# Fitting a nanobody to a helix of thioredoxin

A proline sits within a helix of thioredoxin from Gammaproteobacteria, its side chain looped back onto its own backbone. The surface around that ring is the target site in this tutorial, and the binder is a nanobody, a single antibody domain with the loops CDR1, CDR2 and CDR3.

Target sequence: MNTILDNPQIYSVSLDDFEQKVIEASRQRPVLVDLWADWCSPCIVIAPILSQVIAGFEGRVALAKVEVDEEDNMKLAGRYKVRGFPTVILFQNGEEKARFSGAQPASFINNFIQENAEF

Starting nanobody: EVQLQESGGGLVQAGGSLRLSCAASGSISSDNVMGWYRQAPGKQREVVAVIMSNGSTEYVDSVKGRFTISRDNAKNTVYLQMNSLKPEDTAVYYCNVMYMDDADSNEWGKGTLVTVSS

Modelled complex:
Amino acid sequence: MNTILDNPQIYSVSLDDFEQKVIEASRQRPVLVDLWADWCSPCIVIAPILSQVIAGFEGRVALAKVEVDEEDNMKLAGRYKVRGFPTVILFQNGEEKARFSGAQPASFINNFIQENAEF
Amino acid sequence: EVQLQESGGGLVQAGGSLRLSCAASGSISSDNVMGWYRQAPGKQREVVAVIMSNGSTEYVDSVKGRFTISRDNAKNTVYLQMNSLKPEDTAVYYCNVMYMDDADSNEWGKGTLVTVSS
Repeated sequence: MNTILDNPQIYSVSLDDFEQKVIEASRQRPVLVDLWADWCSPCIVIAPILSQVIAGFEGRVALAKVEVDEEDNMKLAGRYKVRGFPTVILFQNGEEKARFSGAQPASFINNFIQENAEF
Repeated sequence: EVQLQESGGGLVQAGGSLRLSCAASGSISSDNVMGWYRQAPGKQREVVAVIMSNGSTEYVDSVKGRFTISRDNAKNTVYLQMNSLKPEDTAVYYCNVMYMDDADSNEWGKGTLVTVSS
């Protein structure tokens, strides 16, 4: 029985658990990181779109949400040289594979994952 | 061509409630995001809440637990139930629709004023 399918597809991440929930987790399946802020209008718009796209991957891709104004999470934006919000970064095998910024339609996000992740 | 008509704004005491409605007329794609935005005097327009055609919602943190967005797909109408209103909620509220296959396809209503007195 493969217990990986019991793990949540969509979850919050902070600086303290980023290594476990993103870097190490990306060795099991691709992890899409959404760095977002509450004051960022396009961040609010893209959030349900990201959730819908991730549901379509049926557990093969995870979505880790980082609210940058919580705790020390802005240090993650600095670590990955994020220049605007939202920034969405795809991790696989412990490495950043690709990123995009700004609100995007579902077709763009789906293609982004399919073109940059290895399945 | 889509036209958006807001209603339900007005003057209310702090702690009170209002319900905003926005009806879209004309031909509208079934795969869309409708939402409410607001603009206080001298400030930039900000998102309040969005709702997808499948019912999925998202809110800005300052309104979570107080505001509820909903939609009636048969009427192409979006609603915003605003409870526990604060003076900080005073703004012109705008309805918006955006299509999922064209991020440049935003349509805006003319806005409805909400004033919350202390």

Residues are numbered sequentially along each chain, not by an antibody scheme. Each trial is compared with the parent, the best design up to that point. Every structure and effect comes from comparing computed models, not from measurement.

## N to H at position 54

What is the expected outcome of changing N to H at position 54, in CDR2? Probably diminished binding. The parent's N54 forms a hydrogen bond with the target's Q52, whereas the histidine variant cannot be placed reliably on the target. The ring may fit poorly where the smaller amide sits, though that does not make the hydrogen bond essential. The parent keeps N54.

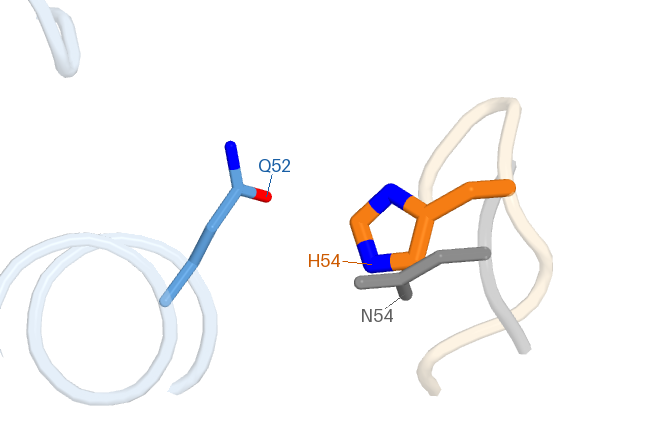
N to H at binder position 54 is shown beside target Q52, with the old side chain gray, the new one orange and the target blue. Throughout, dashed lines are the polar contacts of just the one model drawn; the text counts only contacts that most of the models share.

## V to D at position 50

Is predicted binding lower or higher after V to D at position 50, also in CDR2? Lower. The binder's V50 grazes the target's I44, V45 and P48, and with aspartate the complex has no dependable arrangement. These nonpolar neighbors probably offer a charged group nothing in return for the water it sheds. Valine stays.

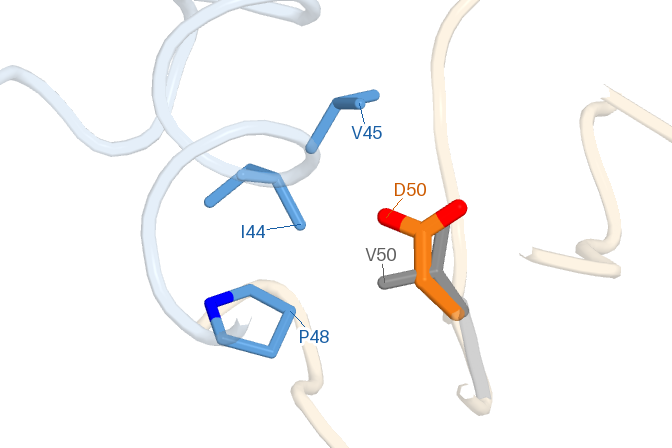
V to D at binder position 50 is laid onto the parent's pose, with target I44, V45 and P48.

## A to H at position 103

Does A to H at position 103, in CDR3, compromise binding? Yes, the prediction is that it does. The binder's alanine only just reaches the target's P105, and the variant's placement is uncertain. A polar ring may be a poor partner for proline here, but there are no trustworthy contacts to confirm it. The substitution is dropped.

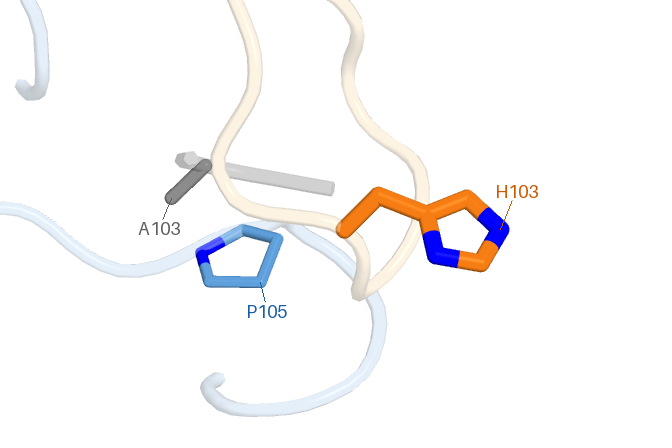
A to H at binder position 103 is laid onto the parent's pose, with target P105.

## V to I at position 50

Does V to I at position 50 raise predicted binding? It doesn't; it lowers it. Valine's light contact with the target's I44, V45 and P48 gives way to an unsettled complex. Since a charged replacement and a larger nonpolar one both fare worse, this position seems sensitive to size as well as polarity. The parent retains V50.

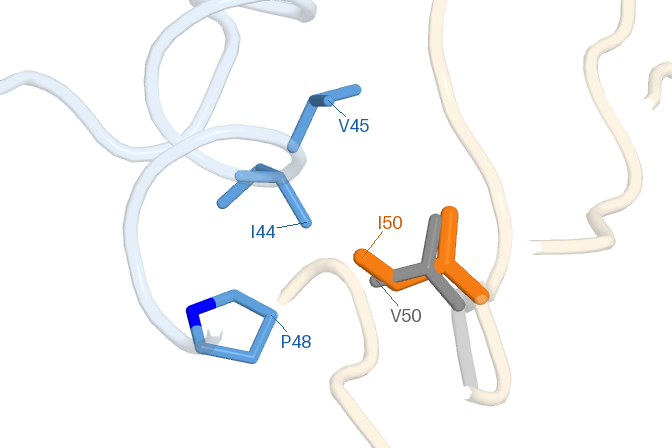
V to I at binder position 50 is shown with target I44, V45 and P48.

## A to L at position 103

Would A to L at position 103 be a step backward for this binder? No, it is a predicted step forward. Where alanine merely brushes the target's P105, leucine rests against the target's I49, A103, Q104 and P105. The binder's V50 also settles against the target's I44.

Leucine appears to bridge the helix and a nearby loop of the target. Histidine offers extra size too, so the benefit probably depends on leucine's shape and nonpolar character. L103 joins the parent.

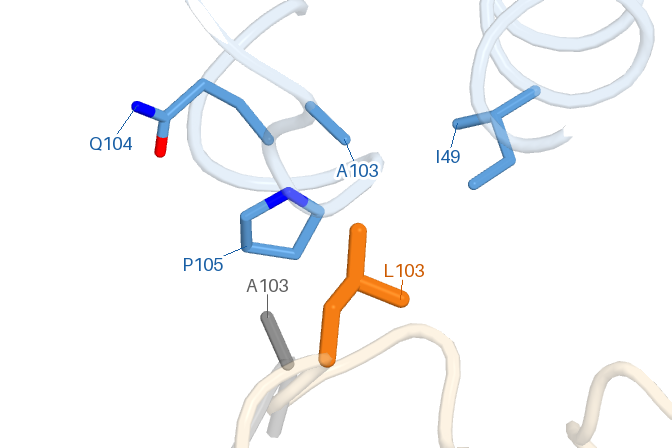
A to L at binder position 103 is shown with target I49, A103, Q104 and P105.

## V to I at position 33

What should we expect from V to I at position 33, in CDR1? Probably improved binding. The binder's V33 has no consistent contact with the target, but isoleucine reaches the target's I49, which the binder's L103 also touches. Covering more of that hydrophobic side chain seems to outweigh the loss of packing between binder V50 and target I44. I33 is carried forward.

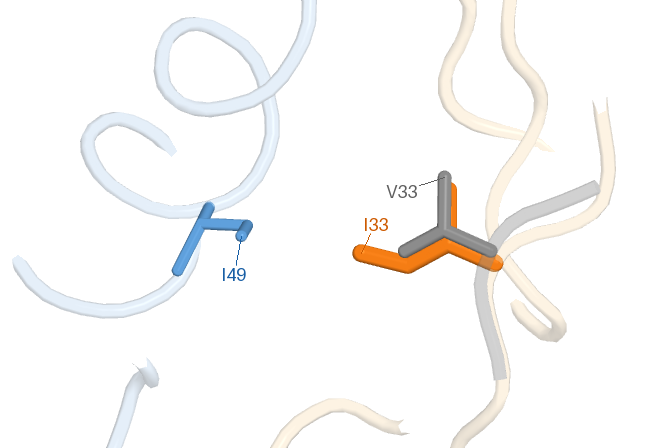
V to I at binder position 33 is shown with target I49.

## M to I at position 52

Is modelled binding lower or higher after M to I at position 52, in CDR2? Higher. Both side chains lie against the target's P48 and Q52, and the binder's V50 now presses on P48 as well. Isoleucine is branched and less flexible than methionine, so it may give up less freedom on binding and let its neighbor sit closer. This design becomes the parent.

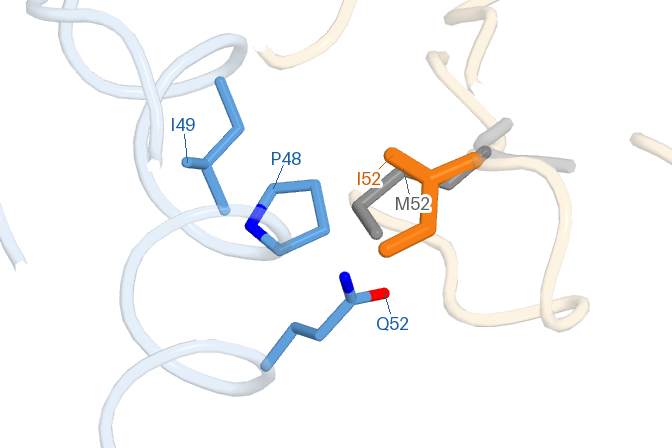
M to I at binder position 52 is shown with target P48, I49 and Q52.

## M to I at position 98

Does M to I at position 98, in CDR3, compromise binding? Yes, and the predicted loss is large. Either residue only skims the target's V45, so the direct contact does not explain the result. Nearby, however, the binder's M100 loses its packing against the target's A106, which suggests that branching close to the backbone shifts the loop. M98 stays.

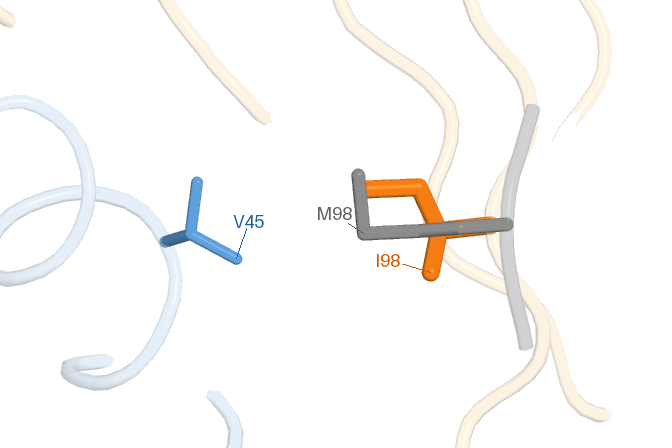
M to I at binder position 98 is shown with target V45.

## I to T at position 52 and E to L at position 58

Do I to T at position 52 and E to L at position 58 together raise predicted binding? They don't; they lower it sharply. In the parent, I52 covers the target's P48 and Q52, while E58 lies along the target's I44 and A47. The variant finds no convincing position on the target. Threonine offers less nonpolar surface and leucine removes a charge, but the blame cannot be divided between them. Neither is kept.

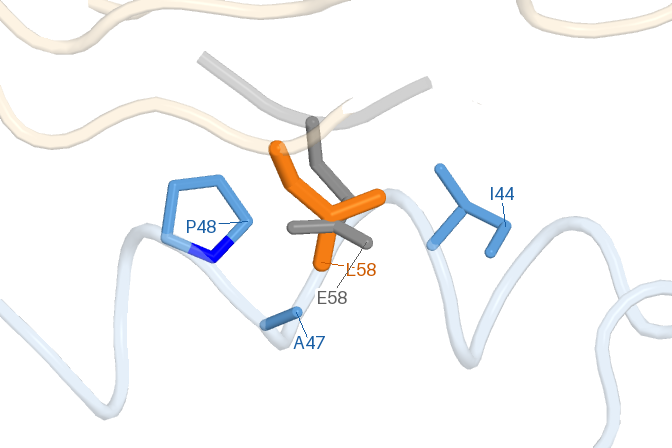
E to L at binder position 58 is shown with target I44, A47 and P48.

## I to K at position 52

Would I to K at position 52 be a step backward? Yes, computed binding worsens greatly. Isoleucine's fit against the target's P48 and Q52 is replaced by a complex too uncertain to read. A long, charged side chain is probably hard to accommodate over the proline ring, where nonpolar methionine and isoleucine both fit. The parent keeps I52.

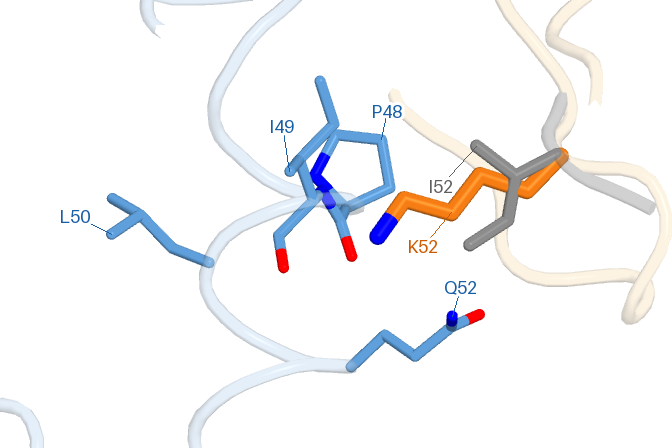
I to K at binder position 52 is laid onto the parent's pose, with target P48, I49, L50 and Q52.

## Y to H at position 59

What is the expected effect of Y to H at position 59, in CDR2? Probably unchanged binding. Tyrosine makes only glancing contact with the target's I44, and histidine makes none that persists, so there is apparently little to lose. The parent remains as it is.

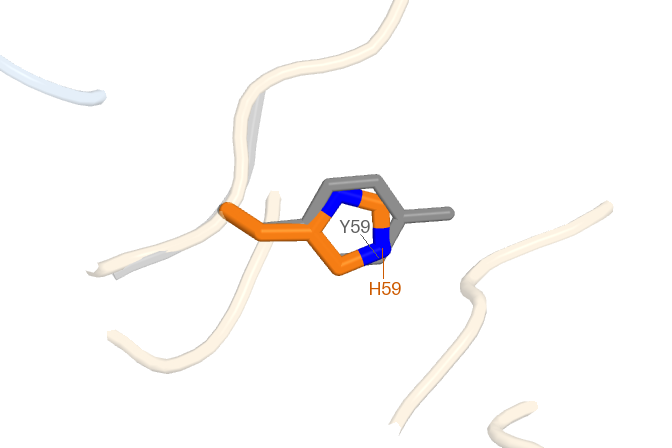
Y to H at binder position 59 is shown with no target residue near enough to draw.

## D to N at position 101

Is predicted binding lower or higher after D to N at position 101, in CDR3? Neither; it is essentially the same. The binder's D101 hydrogen-bonds to the backbone and side chain of the target's S107, and asparagine preserves the backbone bond. The charge and the side-chain bond therefore seem to add little. With no gain on offer, D101 stays.

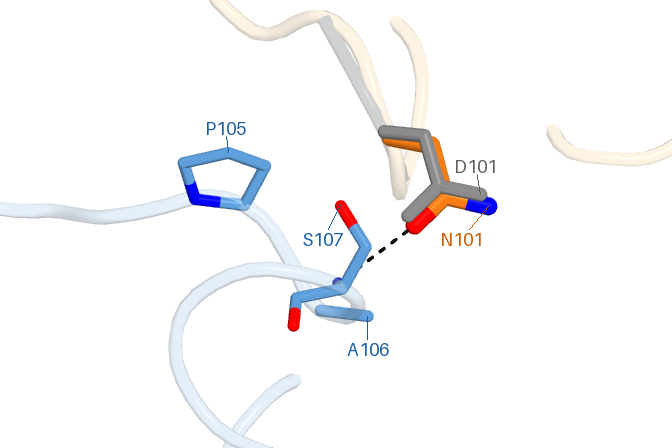
D to N at binder position 101 is shown with target P105, A106 and S107.

## E to S at position 58

Does E to S at position 58, in CDR2, compromise binding? No, it is predicted to remain about as it is. Glutamate leans on the target's I44 and A47. Serine touches the target's I44 and P48 and forms a hydrogen bond to the backbone of I44. The exchange looks roughly even, suggesting that the negative charge is dispensable. The parent keeps E58.

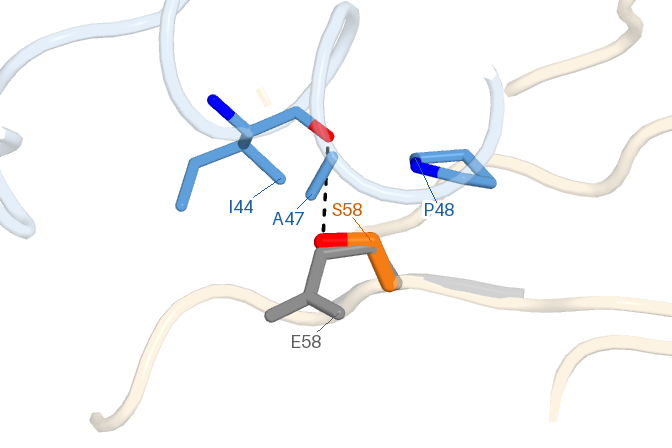
E to S at binder position 58 is shown with target I44, A47 and P48.

## N to Y at position 54 and S to I at position 56

Do N to Y at position 54 and S to I at position 56, both in CDR2, raise predicted binding? They do. Tyrosine rests against the target's Q52, in place of asparagine's hydrogen bond. Serine hardly reaches the target's P48, whereas isoleucine spreads across the target's P48, S51 and Q52.

Broader coverage of the helix plausibly repays the lost bond. Neither substitution is tested alone, and the earlier histidine result warns against assuming that any ring helps at position 54. Both pass into the parent.

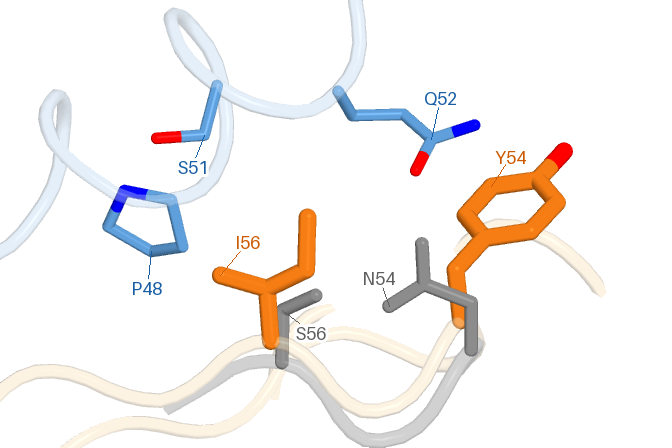
N to Y at binder position 54 and S to I at position 56 are shown with target P48, S51 and Q52.

## I to H at position 52 and I to Q at position 56

Would I to H at position 52 with I to Q at position 56 be a step backward? Yes, modelled binding is far worse. Both new residues still touch the target's P48 but lose the target's Q52, and glutamine trades packing on the target's S51 for a hydrogen bond. Binder V50 also loses its packing on target V45 and P48, as does binder E58 on target I44.

In return, the target's D38 gains a backbone-to-backbone hydrogen bond with binder D61 and a salt bridge with binder K64, and binder M98 settles onto target V45. These additions apparently cannot replace a close nonpolar fit along the helix. The pair is discarded.

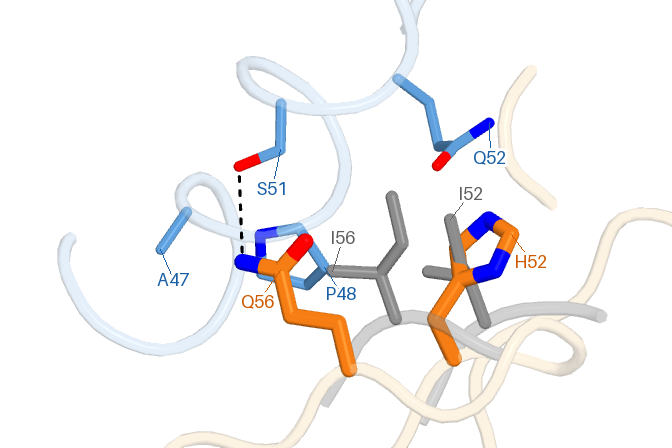
I to H at binder position 52 and I to Q at position 56 are shown with target A47, P48, S51 and Q52.

## E to V at position 58

What is the expected outcome of E to V at position 58? Probably diminished binding. Valine keeps glutamate's contacts with the target's I44 and A47 and adds P48, while binder V60 gains target I44. However, binder V50 loses its packing against target V45. That loss may matter, but the contacts do not clearly explain the decline. E58 stays.

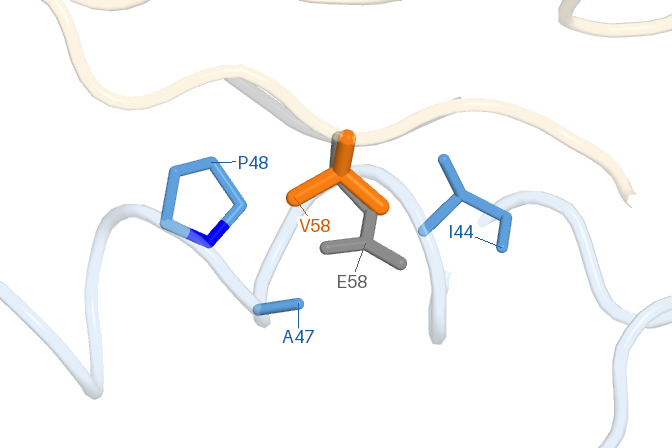
E to V at binder position 58 is shown with target I44, A47 and P48.

## What this target wants from a binder

The best design carries I33, I52, Y54, I56 and L103. It is predicted to bind far better than the starting nanobody, and its interface is modelled with confidence.

Final sequence: EVQLQESGGGLVQAGGSLRLSCAASGSISSDNIMGWYRQAPGKQREVVAVIISYGITEYVDSVKGRFTISRDNAKNTVYLQMNSLKPEDTAVYYCNVMYMDDLDSNEWGKGTLVTVSS

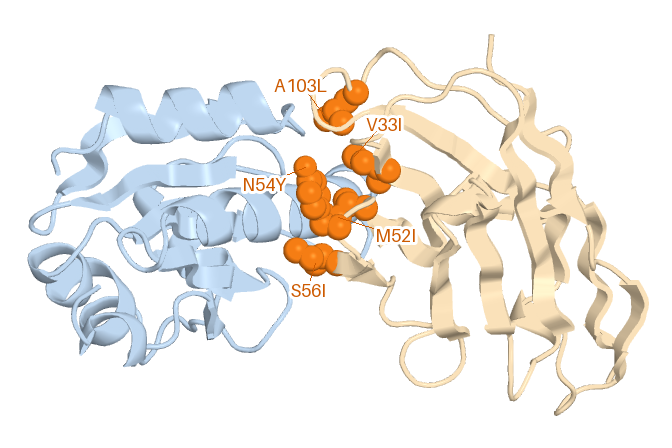
The whole final complex is shown with the target pale blue, the binder pale orange and the side chains that differ from the start as orange spheres.

The predictions favor closely fitted nonpolar side chains around the target's P48 and I49. On the P48 side, that means valine at binder position 50, isoleucine at 52, and the pair Y54 and I56. On the I49 side, it means isoleucine at binder position 33 and leucine at 103, alongside M100, which also reaches the target's A106.

Hydrogen bonds involving backbone atoms flank this center, linking binder V47 to target S41, binder D61 to target D38, and binder M100 and D101 to target A106 and S107. The binder tolerates serine at 58, histidine at 59 and asparagine at 101, each without predicted gain.

The predictions argue against charge or extra bulk at binder position 50, lysine at 52, histidine at 54 or 103, valine at 58 and isoleucine at 98. Threonine and histidine at 52 are suspect too, though they appear only in paired substitutions. Above all, the models favor preserving the snug fit along the helix over adding polar contacts at its edge.